# Shaping a nanobody against a Bacillus SpoVG family protein

The surface this nanobody covers, on a SpoVG family protein from Bacillus, combines helices, strands and loops. Hydrophobic side chains lie there among lysines, arginines and polar groups, so a binder has to suit both kinds of chemistry.

Target sequence: MEIKVNEQAQKFHLATNQGNWQPMIGHAIQIDEFTLCACPMFDTVFGTVLNISEVTTGHRVLLPIPVVGDAYEKTSTAAGTVAFLRTEVAEEIKRVINKVGKQKIIEQIEKSKKYNAEHLPEMPPIEDVDRDWMSDETADATH

Starting nanobody sequence: DVQLVESGGGLVQPGGSLRLSCAASESPFSIFDMAWYRQGPGEQRELVAVISFTGSALYADSVKGRFTISRDNAKNMVYLLMSNLRPEDTAVYYCNRLDSGPWGQGTQVTVSS

Modelled complex:
């Protein structure tokens, strides 16, 4: 499988069961015909995780990847995060796709599109995230 | 829009086992990661186990090695096999989509000390 990680951070939209989209900052990962996004999230039980979703549907295609141990330190910088996505995350995604089979992933994506058409509004556009550095406003500006 | 009905709870002695069941109605159940949560007295609801649409699972450390989550997509069922139960496993157990509400009634599990 050919894998490409986009170094440009973007604002993606993840599907919710509340009839809306959850904006999340992350990086696109192209794997053959699939475009996925890896977005850090916080879970109260598992701590920091990477949500791995398909970009056109905002649905997960594998379980969240816990960021623990040395992975936590590696991902403390933008460059470290991209390197982690290219290595450990890319290998986990390949493993899942090989185990499940591409056809099953494609079927899952198609079912998710049908679900979204009935339960969600039109997805907002995916936007690049600009890195302007001043401290206190960064959380609101990183959409 | 999805109704999820939990069952299989009860009173059990420490070290015992229970199997919880979760039935979903009219949902494209197979497209979601499904999860079991629990809420003890005066506590916040916490994630216990997650199962992907492919059957891969993730567990909270407190239950790893003792609990097994599984699913039957043809029947729209999710299960939690609980083994070697401890008093601290006493809670109301809920199933849902991962990171989701609204919640059903749950099923009470009581492990008597």
């Amino acid at each position: 499988m050919e894998i490409k990680v986009n170094e440009q951070a973007q604002k993606f939209h993840l599907a919710t069961n509340q009839g809306n989209w959850q904006p999340m900052i992350g990086h696109a990962i192209q794997i053959d015909e699939f475009t996925l996004c890896a977005c850090p999230m916080f879970d109260t039980v598992f701590g920091t995780v990477l949500n791995i979703s398909e970009v056109t549907t905002g649905h997960r295609v594998l379980l969240p990847i816990p960021v623990v141990g040395d992975a936590y330190e590696k991902t403390s910088t933008a460059a470290g995060t991209v390197a982690f996505l290219r290595t450990e995350v890319a290998e986990e995604i390949k493993r899942v796709i090989n185990k499940v089979g591409k056809q099953k992933i494609i079927e899952q994506i198609e079912k998710s599109k049908k679900y979204n058409a009935e339960h969600l509004p039109e997805m907002p556009p995916i936007e690049d995230v600009d890195r302007d550095w001043m401290s206190d406003e960064t959380a609101d500006a990183t959409h | 829009d999805v109704q999820l009905v939990e069952s299989g709870g009860g009173l059990v002695q420490p070290g015992g086992s229970l199997r919880l069941s979760c039935a979903a109605s009219e949902s494209p159940f197979s497209i979601f990661d499904m999860a079991w949560y629990r809420q003890g007295p005066g506590e916040q609801r916490e994630l216990v186990a997650v199962i992907s649409f492919t059957g891969s699972a993730l567990y909270a450390d407190s239950v790893k090695g003792r609990f097994t989550i599984s699913r039957d997509n043809a029947k729209n069922m999710v299960y939690l096999l609980m083994s070697n139960l401890r008093p601290e496993d006493t809670a109301v157990y809920y199933c849902n989509r991962l990171d989701s509400g609204p919640w059903g009634q749950g099923t009470q599990v009581t492990v008597s000390s």

Residues are numbered sequentially along each chain, not by an antibody scheme. All structures and outcomes here come from computation, not from experiment. Each trial makes one or more swaps in the binder and is compared with the parent, the best design up to that point.

## The binding loops and the target's Gln108 and Asn17

Suppose someone swaps in Ile31Leu/Ile51Met/Gly101His. Would that be an upgrade for binding? No, it is predicted to be a large downgrade. In the parent, Ile31 of CDR1 rests against the target's His59, Gln108, Lys111 and Tyr115, and its backbone hydrogen-bonds to Gln108. Ile51 of CDR2 only grazes the target's Leu63, while the backbone of Gly101 in CDR3 bonds to the target's Asn17. The variant has no reliable placement on the target, and the blame cannot be divided among the swaps.

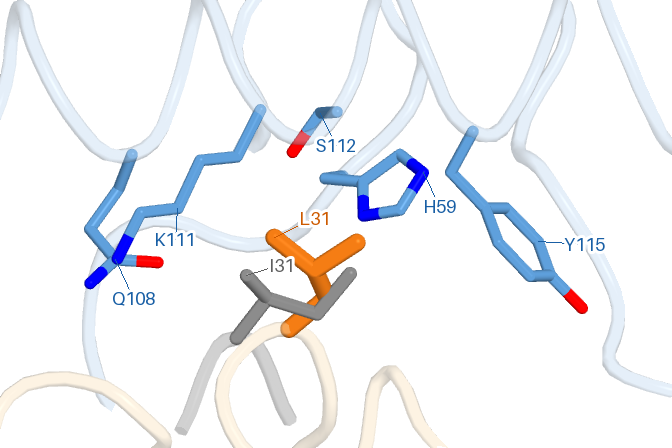
Ile31Leu near the target's His59, Gln108, Lys111 and Tyr115, with the old side chain gray, the new one orange and target residues blue. Only one of the repeated predictions is pictured each time, with dashes for its possible hydrogen bonds; the text goes by what most predictions agree on, which may be fewer bonds.

Is the Ser30Asn/Arg97Asn/Ser100His variant a stronger binder than the parent? No, it is predicted to be weaker. Ser30 of CDR1 makes little contact, but in CDR3 Arg97 lies against the target's Asn17 and hydrogen-bonds to its Tyr115, and Ser100 bonds to Asn17. Shortening the arginine or enlarging the serine could upset these polar contacts, though the variant's pose is too uncertain to tell.

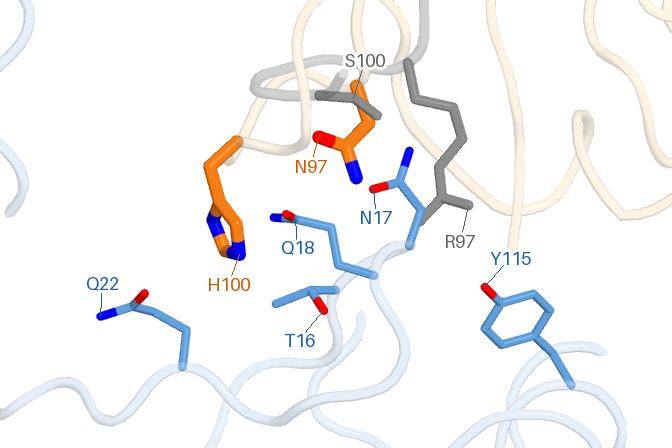
Ser100His and Arg97Asn beside the target's Thr16, Asn17, Gln18 and Tyr115.

Does binding get worse or better with Ile31Trp? Much worse, most likely. No dependable pose emerges, and this time a single swap is responsible. The binder's isoleucine nestles between the target's His59 and the helix carrying Gln108, Lys111 and Tyr115, a space that a broad, rigid indole probably cannot occupy in the same way.

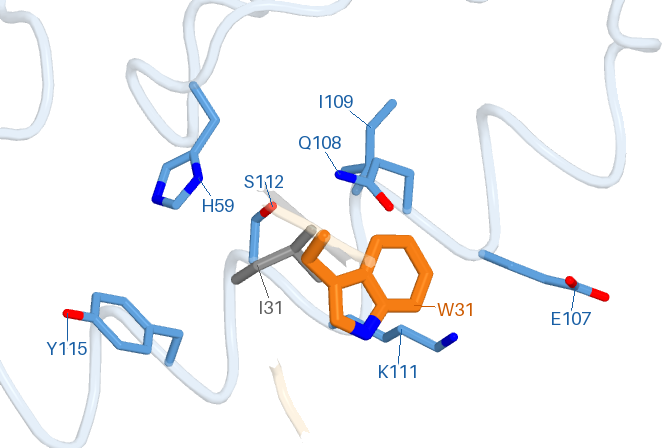
Ile31Trp laid onto the parent's pose, among the target's His59, Gln108, Lys111, Ser112 and Tyr115.

## CDR2 and the surface around the target's Val61 and Leu63

Does Phe53Val weaken the interaction between binder and target? Yes, it is predicted to. Phe53 of CDR2 reaches both Val61 and Gln108 of the target, whereas valine keeps only Gln108. The hydrogen bond from the binder's Arg97 to the target's Tyr115 also disappears. Valine is hydrophobic too, but seems too short to cover the same surface.

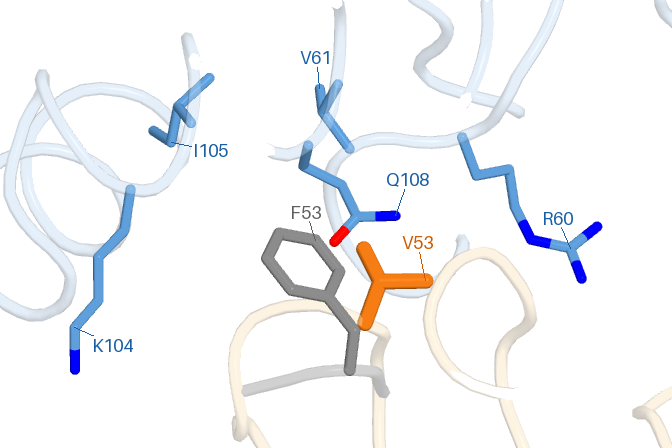
Phe53Val with the target's Val61, Lys104, Ile105 and Gln108.

True or false: Asp33Leu/Ser56Asp/Leu58Lys changes binding very little. False; predicted binding improves, and this variant becomes the parent. In CDR1, Asp33 gives up a salt bridge to the target's Arg60, and leucine instead packs against Arg60, Leu62 and Leu63. In CDR2, Ser56 only brushed the target's Leu63, while aspartate forms a salt bridge with Arg95, despite the like charge of Glu92 nearby. Lys58 keeps the old leucine's contact with the target's Phe46 and adds Leu63 and Pro64, a reminder that most of a lysine side chain is hydrocarbon.

The pose shifts as well. The binder's Ile31 and Phe32 leave the target's Tyr115, and Phe32 settles on Val61 and Ile105. Wider hydrophobic contact may explain the gain, but no one swap can claim it.

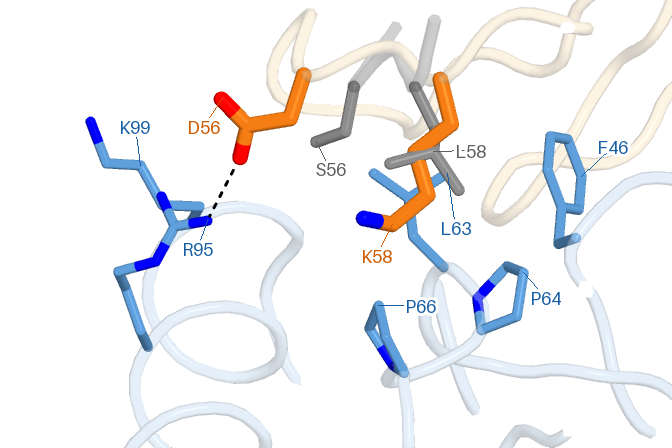
Leu58Lys and Ser56Asp near the target's Phe46, Leu63, Pro64 and Arg95.

## CDR1, CDR2 and the target's helices

Which direction does binding move with Phe32Tyr? Sharply downward, in the prediction. The parent's Phe32 lies on the target's Val61, Ile105 and Gln108, but tyrosine ends up against His59, and the binder's Ile31 loses its backbone bond to Gln108. A hydroxyl is costly to bury without a partner, which may be why the ring leaves this largely nonpolar spot.

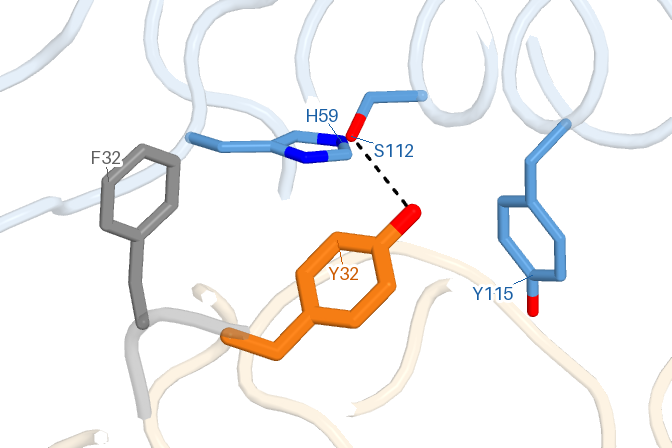
Phe32Tyr, with the parent laid onto the variant's pose, near the target's His59, Ser112 and Tyr115.

Suppose Ser30Asn goes in alone. Would that be an upgrade? No, it is predicted to be more of a wash, and the parent stays. Serine and asparagine both just skim the target's Gln108, so there is little to gain or lose. This hints that the CDR3 swaps accompanying it earlier caused that decline, although the parent was different then.

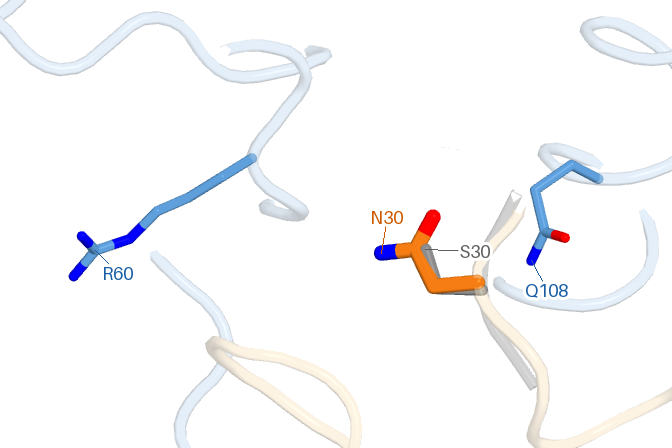
Ser30Asn beside the target's Arg60 and Gln108.

Is Ile31Val/Val50Thr/Ser100Thr a stronger binder than the parent? No, it is expected to be far weaker. The parent's Ile31 now contacts the target's Val100, Lys104, Ile105 and Gln108. Val50 of CDR2 covers the target's Phe46 and Leu63, and Ser100 sits on Ala15 with a backbone bond to Asn17. The swaps look mild: a methyl removed, a methyl exchanged for a hydroxyl, and a methyl added. Yet together they leave no trustworthy pose, and their separate effects are unknown.

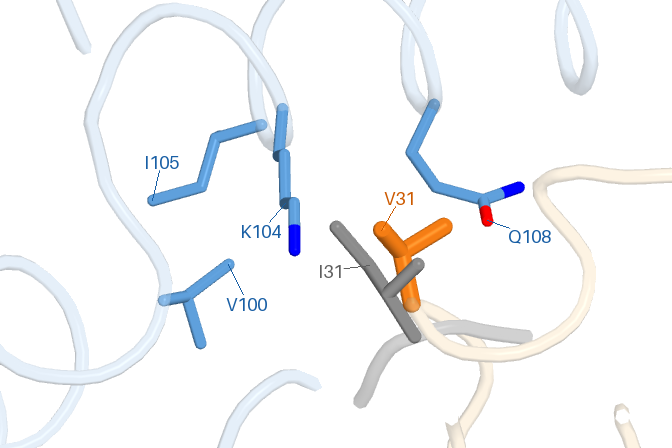
Ile31Val laid onto the parent's pose, with the target's Val100, Lys104, Ile105 and Gln108.

Can you tell whether binding gets worse or better with Thr54Asn? Better, most likely, and the swap is carried forward. Thr54 of CDR2 leans on the target's Lys99. With asparagine, the position makes a backbone hydrogen bond to Lys99 and packs against Val100. Asparagine tolerates backbone shapes that branched threonine resists, which might help the loop settle.

The binder also moves, so the benefit need not be local. Its Ser30 takes over the backbone bond to the target's Gln108, its Ile31 returns to His59 and Lys111, and its Phe32 leaves Val61 and Ile105.

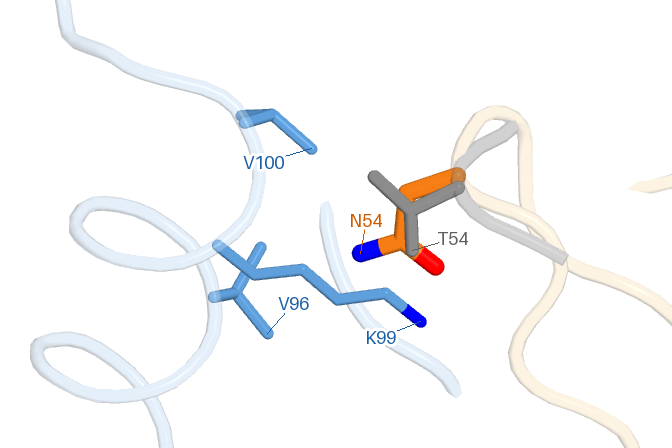
Thr54Asn, with the parent laid onto the variant's pose, near the target's Val96, Lys99 and Val100.

## CDR1 between the target's His59 and Tyr115

Does Phe32Tyr weaken the interaction in this new parent? Yes, the predicted loss is large again. Here Phe32 lies against the target's His59 and Tyr115. Tyrosine keeps His59 and even hydrogen-bonds to it, but loses Tyr115. The binder's Ile31 also lets go of Lys111, and its Arg97 trades a bond to Tyr115 for one to Asn17. An unpaired hydroxyl cannot be the whole story, then. In both parents, tyrosine seems to disturb how CDR1 sits against the helix.

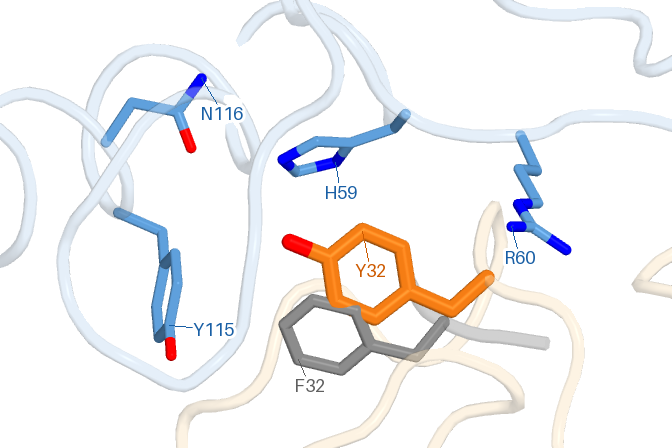
Phe32Tyr among the target's His59, Arg60, Tyr115 and Asn116.

True or false: Phe32Leu changes binding very little. False; predicted binding deteriorates greatly. Leucine loses the ring's contacts with the target's His59 and Tyr115 and hardly reaches Arg60. Next door, the binder's Ile31 comes away from Lys111 and Tyr115. Taken with the tyrosine trials, this suggests the position needs a flat aromatic ring with no polar addition.

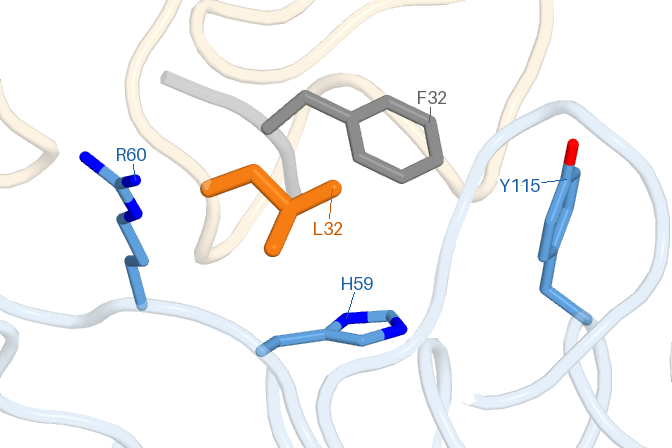
Phe32Leu with the target's His59, Arg60 and Tyr115.

Which direction does binding move with Ile31Leu alone? Far downward, as modelled. The isoleucine's packing on the target's His59, Lys111 and Tyr115 gives way to just a backbone bond to Gln108. The pose shifts and the binder's Phe32 loses His59 and Tyr115, which new contacts from Ser27, Phe29 and Ser30 do not make up for. Leucine and isoleucine have the same atoms, so the position of the branch appears to matter.

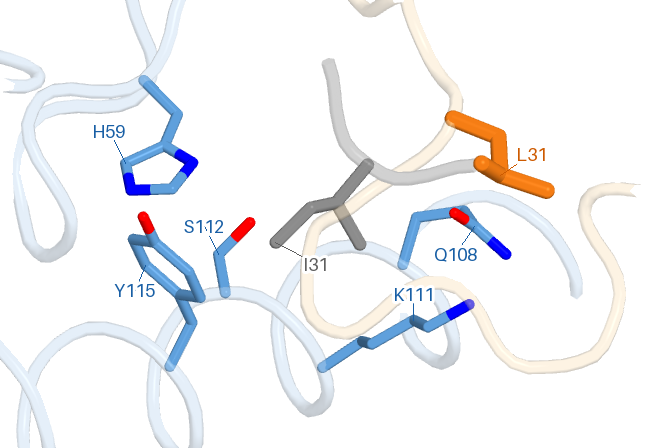
Ile31Leu near the target's His59, Gln108, Lys111, Ser112 and Tyr115.

Suppose someone swaps in Ile31Met/Asn96His/Pro102Thr. Would that be an upgrade? No, the prediction is a steep downgrade. Like leucine, Met31 makes a backbone bond to the target's Gln108 without isoleucine's packing, and the binder's Phe32 again loses its partners as the pose moves. In CDR3, His96 grazes the target's Asn17 much as Asn96 did, while Thr102 loses proline's faint contact with it. The resemblance to Ile31Leu points to position 31, though methionine is not tested alone.

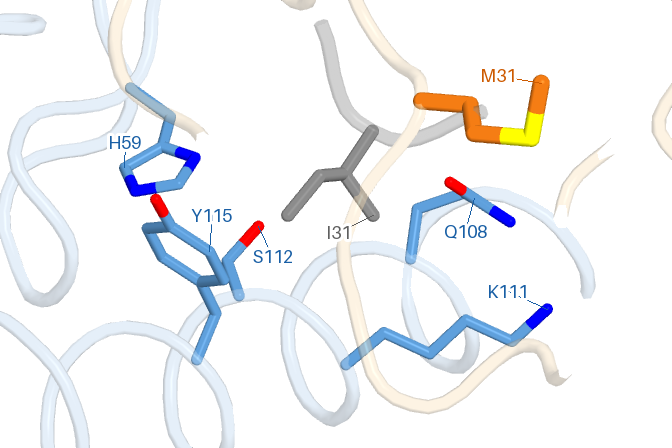
Ile31Met beside the target's His59, Gln108, Lys111, Ser112 and Tyr115.

Is Ile31Tyr/Phe32Pro/Asn54Asp a stronger binder than the parent? No, it is computed to be much weaker. Tyr31 only skims the target's Gln108 and Lys111, and Pro32 rests on Gln108, so neither position holds His59 or Tyr115 any longer. Asp54 keeps the backbone bond to the target's Lys99 and adds a salt bridge to Arg95, but in the shifted pose the binder's Phe53 loses Val61 and Gln108. Whatever the salt bridge is worth, it seems to be outweighed by the lost packing.

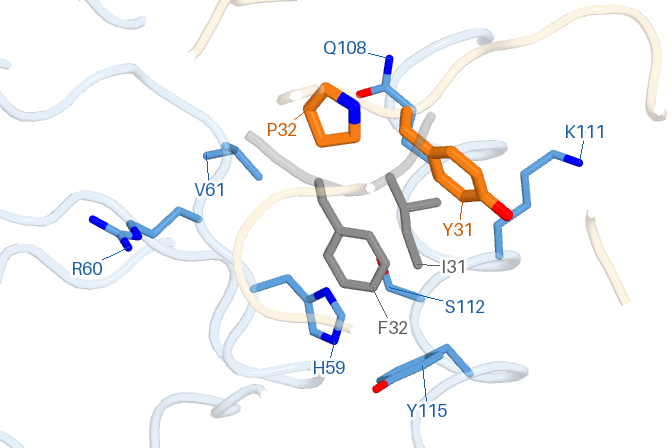
Ile31Tyr and Phe32Pro near the target's His59, Gln108, Lys111 and Tyr115.

Does binding get worse or better with Pro28Ile? Better, most likely, making this variant the parent. Both residues at this CDR1 position pack on the target's Tyr115, so the local contact does not explain the result. The pose changes, however. The backbones of the binder's Glu26 and Phe29 now hydrogen-bond to the target's Lys111, Ser30 loses its backbone bond to Gln108, and Ile31 moves from His59 and Lys111 to Val100. Removing proline's ring may free the loop to lie differently along the helix.

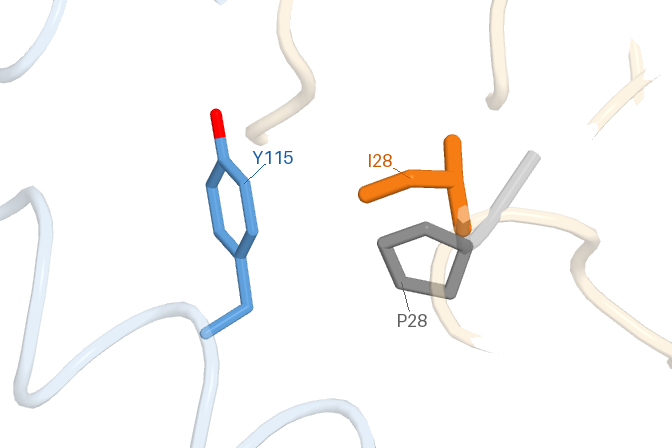
Pro28Ile against the target's Tyr115.

## CDR3 and the target's Asn17

Does Asn96Asp weaken the interaction? Yes, binding is predicted to suffer, so the parent stays. The binder's Asn96 makes only glancing contact with the target's Asn17, and aspartate has no stable partner on the target. The binder's Ser100 also loses a hydrogen bond to the target's Asn116. The effect is probably indirect, with the new charge perhaps unsettling CDR3.

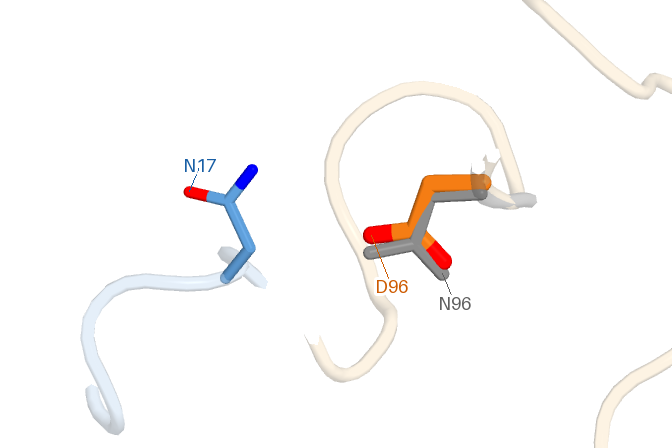
Asn96Asp near the target's Asn17.

## The whole interface

The best design overall carries Pro28Ile/Asp33Leu/Thr54Asn/Ser56Asp/Leu58Lys. It is predicted to bind far better than the starting nanobody, and its interface is modelled with confidence.

Final nanobody sequence: DVQLVESGGGLVQPGGSLRLSCAASESIFSIFLMAWYRQGPGEQRELVAVISFNGDAKYADSVKGRFTISRDNAKNMVYLLMSNLRPEDTAVYYCNRLDSGPWGQGTQVTVSS

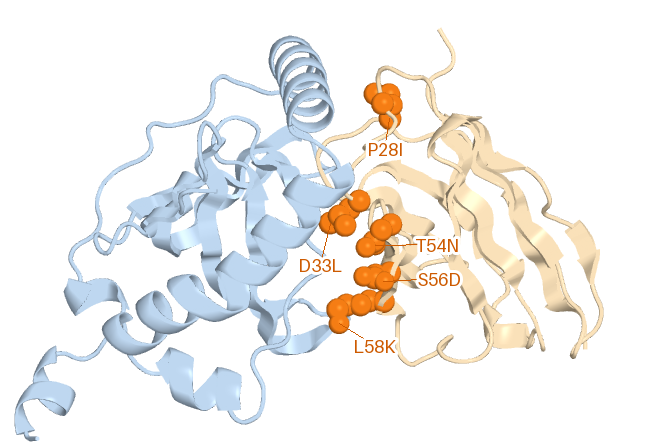
The whole final complex, with the target pale blue, the binder pale orange and side chains that differ from the start as orange spheres.

What does this target want from a binder? The predictions favor closely fitted hydrophobic side chains in CDR1: isoleucine at 28 on the target's Tyr115, isoleucine at 31 on Val100, Lys104 and Gln108, and phenylalanine at 32 on Val61, Ile105 and Gln108. In CDR2 they favor a large ring at 53, which ends up on the target's Val96, Lys99 and Val100. Asparagine is preferred to threonine at 54, though it has no notable contact in the final pose.

Leu33, Asp56 and Lys58 are favored as a set. The binder's Leu33 covers the target from Arg60 to Leu63, while its Leu47, Val50 and Lys58 gather on Phe46. CDR3 supplies the polar side, with backbone bonds to the target's Asn17, a salt bridge from Asp99 to Arg60, and a hydrogen bond from Ser100 to Asn116.

Position 30 tolerates asparagine as well as serine. The predictions argue against replacing Ile31 or Phe32, even with close relatives, against shrinking Phe53, and against a negative charge at 96. They also give little reason to accept a new hydrogen bond or salt bridge when it costs CDR1 its packing.